# Reading mutations in a minibinder against a DUF1857 protein

The target is a DUF1857 domain-containing protein from the bacterial order Neisseriales. Its binding site combines a helical surface rich in tyrosines and acidic residues with hydrophobic strand residues and neighboring loops.

Target sequence: MIFEHLVEINDPNNPMLTTLTPAQVWRGLMWRAEKPQDFQEDITELEIIEQGDDFLVREFALGKLNIRDHIEWDTGREIIYDTQPNDQHGGGVLTMRLEQPEPLHLFVRFIYRTSLPETATPGSEAAEDAYYASYVKSAYQEADIDTVRRIRELAAAGLLGKD

Starting minibinder, 87 residues: LTIEERGKLALEAVDIFLEFSETSGVSEEDLEKIRSILAEKEEAHKKGEITSEDIHEMKRLLFEIAQKYGTIVRVFLAALMDPFADN

Backbone model:
């Protein structure tokens, strides 16, 4: 299953939203890649296994679930999380793309690639899996909103610079 | 995979979810539901009596419980879906 979720950052017609710069949002996205425990408190045992100019490999635990990510980015544009499958889970790919279609309209596009089926014949085992995939999609969409909320909190605390 | 292999993977997934749930604000009432189905289906598996419906009952219970709680419980269940998705 592949699905996308576009989350609004700046909208000049919405005065309730504090304006963030593309650079501030990008620093927040990089913060999530480098220090994921600041976005999800249940993450433990974080280790950076390898790091270069435009990638890093990290490992951590979420409860007993072991996660290993290969993360690559194009600075100011997008980050790609490639979670390695293991005997506990099938992994997956998450892309976070920073988009500014208009000078005052800033968005993050979340793109998920999973092994879950999208549709199936009603009444089959595959149909139940497709139903549960729809439920999981909703959970990821809520996680995306929480990610943006955390970035706004970091910005409000002055931790993402002013430019 | 055989039904026995699918049953083993499903039981392992329920056990992992139970352990995460014990530290994630899931109520004791809901934890007992997970423990009860795990004990029942482990016994059926030992007897070679586990069925596809048993696997679906476990999956259904986990989703019904997860929807009562915050995003982290639901995302954790999402990460476990592979044992249930490949049957």

At the start, binder helix 3 lies against the target's Y132 and Y135 and the acidic E125, E128 and D129. Helix 4 covers target residues V136, A139 and Y140 and reaches L62 and L65, while helix 1 meets target K64.

All structures and binding outcomes here come from computation, and none has been measured in an experiment. Each design is made from, and compared with, the best one so far, called the working design.

## E to Q at position 19 and H to K at position 56

With these two mutations, the design is predicted to bind worse. In the starting binder, E19 forms a salt bridge with target K64, and H56 hydrogen-bonds to target E125 and E128. The mutant cannot be placed reliably on the target, so its contacts are unknown, and neither mutation can be blamed alone. Both are dropped.

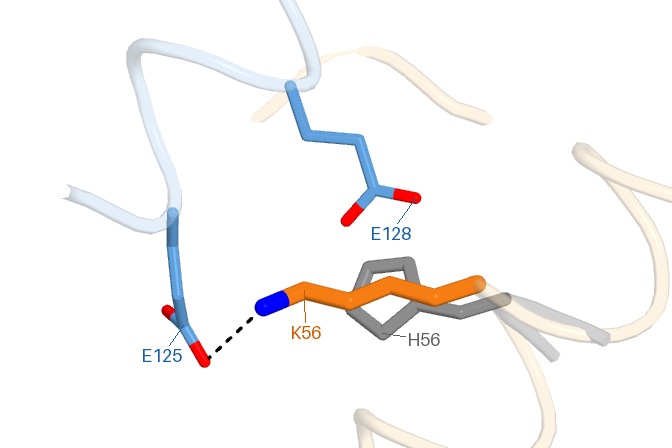
H to K at position 56, with the old side chain in gray, the new one in orange, and target E125 and E128 in blue. Only one of the repeated predictions is pictured each time, with dashes for its possible hydrogen bonds; only those that persist from model to model count as bonds in the text.

## H to N at position 56

Asparagine at this helix 3 position leaves predicted binding about the same. It loses the histidine's hydrogen bonds and only grazes target E128 and Y132, which suggests those bonds contribute little overall. The starting sequence remains the working design.

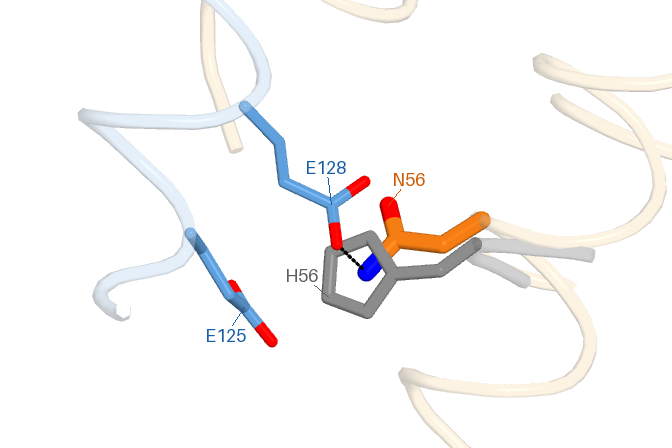
H to N at position 56, beside target E125 and E128.

## F to I at position 63

The isoleucine design is expected to be a far stronger binder and becomes the working design. Phenylalanine rests against target Y132 and Y135; isoleucine keeps both and adds Y131. On binder helix 4, R74 gains a backbone hydrogen bond with target Y135, L77 meets the same tyrosine, and M81 reaches target V136, although binder H56 loses its hydrogen bond to target E128. The smaller, branched side chain may let both helices settle more snugly.

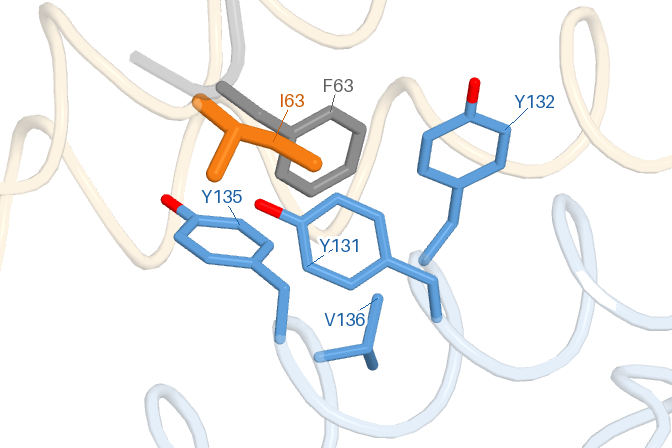
F to I at position 63, among target Y131, Y132, Y135 and V136.

## I to W at position 63

Tryptophan here is predicted to bind far worse, so isoleucine stays. The large ring touches target Y132, Y135 and V136 but gives up Y131, and binder R74 and L77 lose their new contacts with Y135. Since both aromatic residues trail isoleucine, bulky rings probably keep helix 4 from seating well.

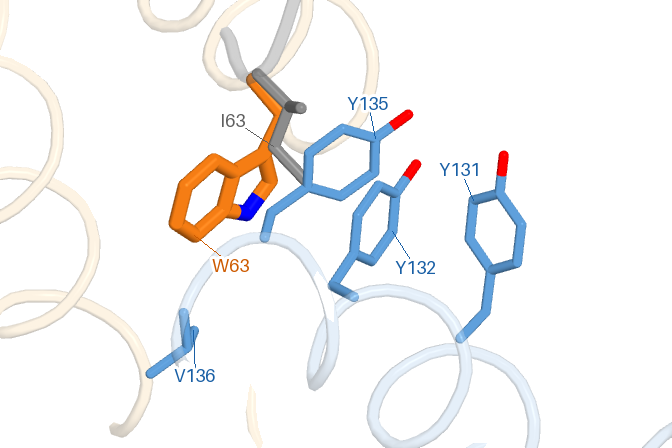
I to W at position 63, among target Y131, Y132, Y135 and V136.

## E to D at position 19

Shortening this helix 1 acid gives a design predicted to bind better, and the mutation is carried forward. Aspartate still lies against target K64 but lacks the glutamate's salt bridge, and binder T71 loses a hydrogen bond to target D146. These contacts do not explain the improvement.

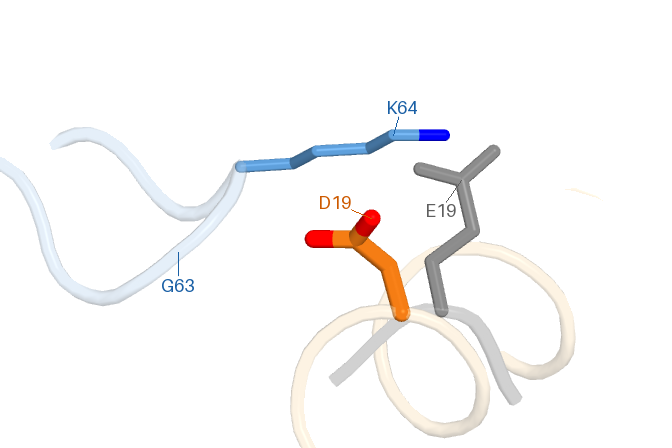
E to D at position 19, near target G63 and K64.

## A to R at position 79

Expected binding is essentially unchanged with arginine at this helix 4 position. Alanine only brushes target L65, H89 and Y140, whereas the longer side chain leans on L62 and L65. Meanwhile, binder D82 loses contact with target H89 and its hydrogen bond to the G90 backbone, perhaps canceling the gain. The working design keeps alanine.

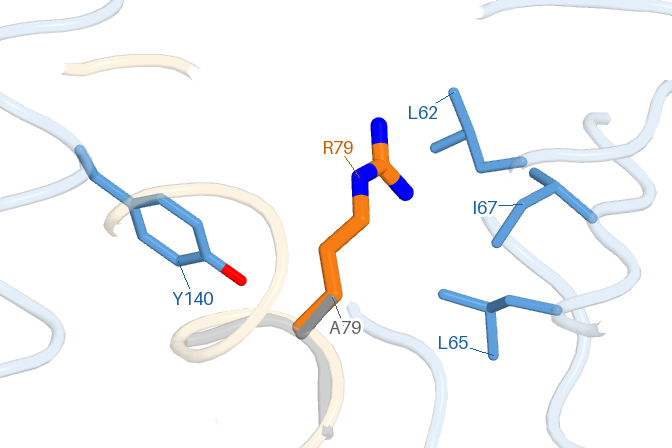
A to R at position 79, with target L62, L65, I67 and Y140.

## L to I at position 77

This helix 4 mutation yields what is expected to be a much weaker binder, and it is discarded. Leucine sits against target Y135, which isoleucine hardly reaches. Binder H56 and R74 lose hydrogen bonds to target Y132 and Y135, respectively. Binder I16 also leaves target K64, though D19 gains a bond to that lysine's backbone. Isoleucine matches leucine in size but branches closer to the backbone, so shape is the likely problem.

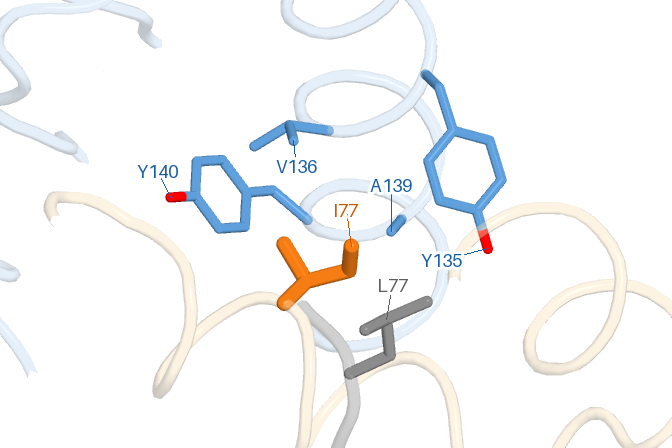
L to I at position 77, with the old binder overlaid on the new pose beside target Y135, V136, A139 and Y140.

## K to L at position 59 and A to R at position 79

The double mutant is predicted to bind better, and both mutations enter the working design. On helix 3, L59 keeps the lysine's contact with target Y132 but gives up its salt bridge to D129. Binder R79 meets target L65, and binder M81 gains contact with target Y135. Because arginine alone makes little difference, position 59 probably drives the gain, though the two may cooperate.

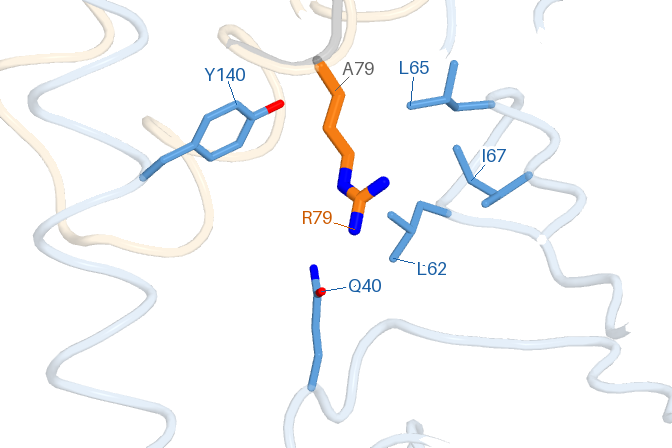
A to R at position 79, with target Q40, L62, L65, I67 and Y140.

## F to R at position 20

Arginine at this helix 1 position is predicted to bind much worse. In the working design, F20 lies against target D42; arginine keeps that contact and adds a salt bridge, so the contacts alone do not account for the loss. One possibility is that pulling the charges out of water costs more than pairing them returns. Phenylalanine stays.

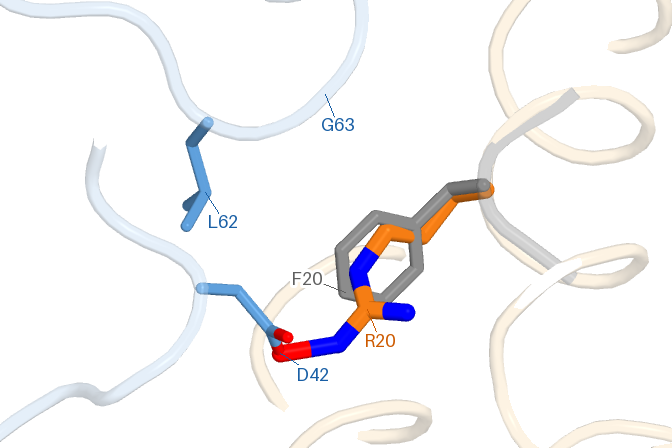
F to R at position 20, near target D42, L62 and G63.

## A to M at position 78

A weaker binder is expected when methionine replaces this helix 4 alanine. The alanine's methyl group nestles against target V136 and Y140, and methionine extends to A139 as well. Binder Q67 and R74 also gain contacts, with target Y131 and Y135. Despite these additions, the longer side chain may crowd a close fit, and the mutation is dropped.

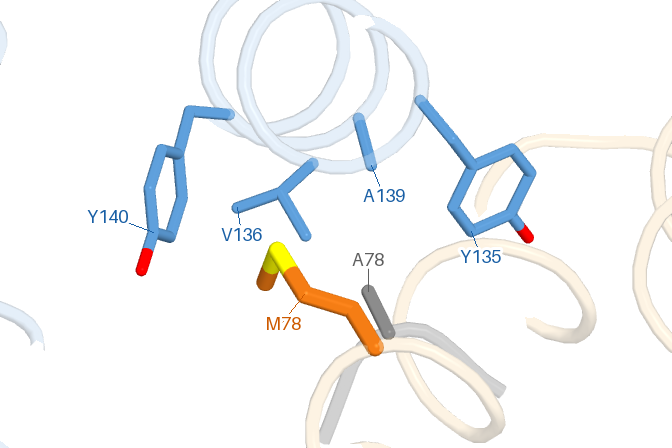
A to M at position 78, facing target Y135, V136, A139 and Y140.

## N to Q at position 87

Glutamine at the binder's C terminus is predicted to bind about as well as asparagine. Neither holds a lasting contact with the target, which fits the neutral result. The working design is unchanged.

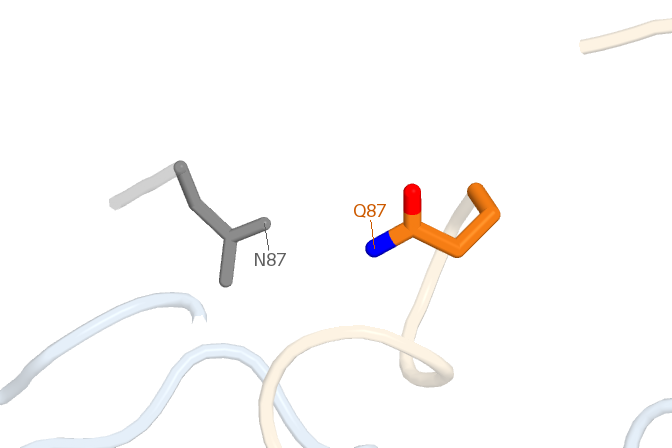
N to Q at position 87, with the old binder overlaid on the new pose and no target residue near enough to draw.

## R to Y at position 74 and L to I at position 77

Together, these mutations are expected to make a far weaker binder, and neither is kept. In the working design, R74 forms a salt bridge with target E142, and both R74 and L77 engage target Y135. No trustworthy arrangement emerges for the mutant complex. Isoleucine at 77 is already harmful alone, so the tyrosine's own effect is unknown.

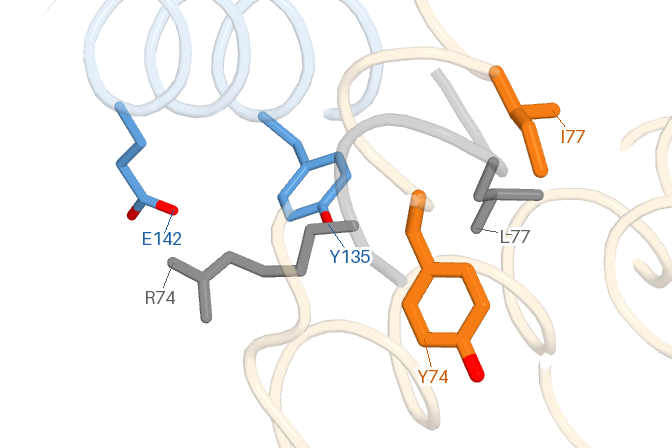
R to Y at position 74 and L to I at position 77, with target Y135 and E142.

## L to F at position 77

The phenylalanine design is predicted to bind far worse, so leucine remains. The ring still contacts target Y135, and binder F84 gains contact with target Y132, but binder H56 loses its hydrogen bond to Y132. Taken with the isoleucine result, this suggests that the position needs leucine's particular shape as well as its hydrophobicity.

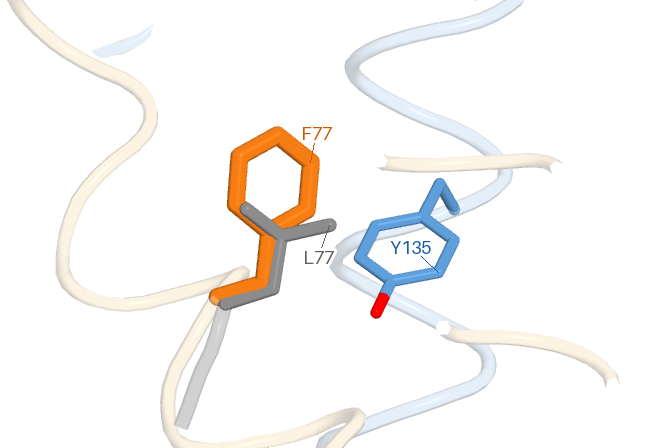
L to F at position 77, against target Y135.

## T to R at position 71

Predicted binding holds about level with arginine at this helix 4 position. Threonine hydrogen-bonds to target E142 and D146, while arginine lies along both and forms a salt bridge with D146. One polar arrangement seems to substitute for the other, and the working design retains threonine.

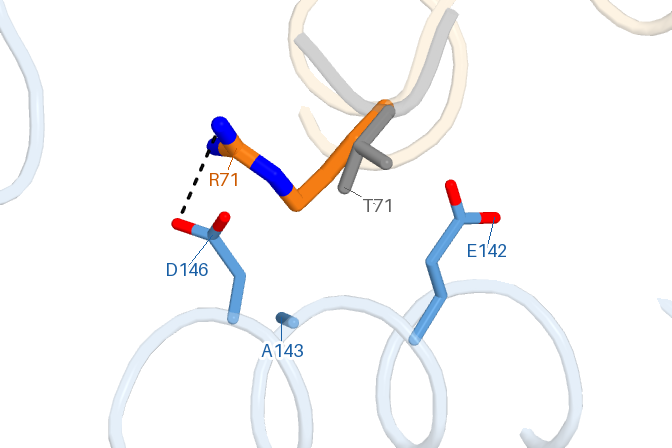
T to R at position 71, near target E142, A143 and D146.

## L to G at position 59

With glycine here, the design is predicted to bind far better and becomes the working design. The leucine's contact with target Y132 almost vanishes, but binder R60, F84 and A85 gain packing against target E128, Y132 and P117, respectively. Binder I16 and M81 lose contacts with target K64 and Y135. Glycine usually destabilizes a helix, yet removing the side chain may make room for the binder's C-terminal end to approach the target.

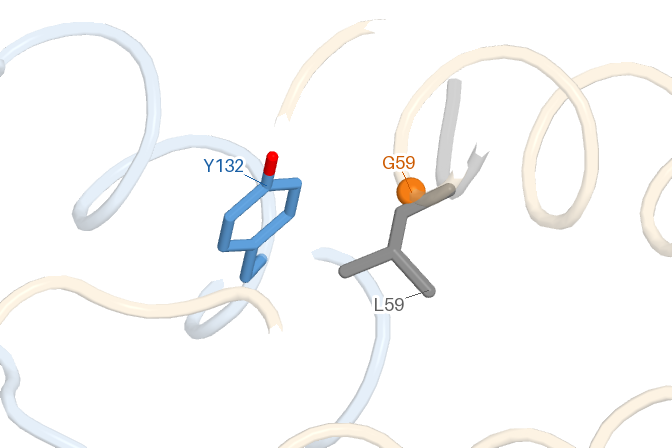
L to G at position 59, beside target Y132.

## S to H at position 24

Histidine in this binder loop makes no appreciable difference to expected binding. Serine has no stable target partner, whereas histidine touches and hydrogen-bonds to target D42. Binder R79 gains contact with target L62, but binder T71 loses its hold on target D146, so the changes may offset each other. Serine stays.

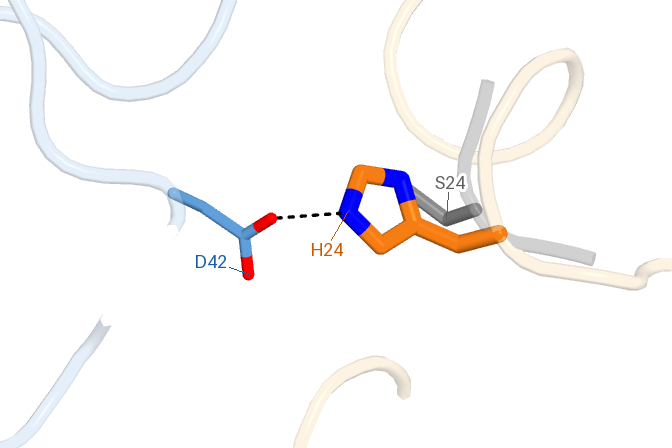
S to H at position 24, beside target D42.

## What the predictions favor for this target

The best design overall carries E to D at position 19, K to G at position 59, F to I at position 63 and A to R at position 79. It is predicted to bind far better than the start, and its interface is modeled with confidence.

Final sequence: LTIEERGKLALEAVDIFLDFSETSGVSEEDLEKIRSILAEKEEAHKKGEITSEDIHEMGRLLIEIAQKYGTIVRVFLARLMDPFADN

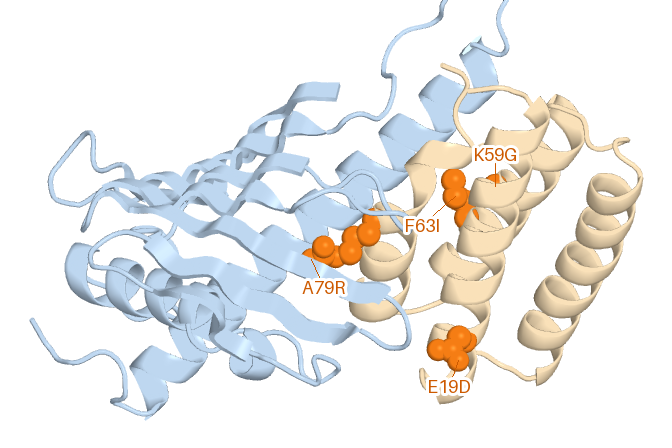
The whole final complex, with the target pale blue, the binder pale orange, and side chains that differ from the start as orange spheres.

The predictions chiefly favor a close fit around the target's tyrosines. They prefer isoleucine at binder position 63 against target Y131, Y132 and Y135, leucine at 77 against Y135, alanine at 78 against V136 and Y140, and glycine at 59 beside Y132. On helix 1, they favor aspartate at 19 and phenylalanine at 20.

Binder V75, F76, L80, M81 and F84 supply further hydrophobic contact, while R60 and R74 pair with target E128 and E142, though none of these is mutated alone. Binder positions 24, 56, 71, 79 and 87 tolerate the single mutations tried.

The predictions argue against aromatic rings at 63, isoleucine or phenylalanine at 77, methionine at 78 and arginine at 20. An added salt bridge or hydrogen bond is no assurance of better predicted binding here; the largest gains come from smaller side chains that appear to let their neighbors fit.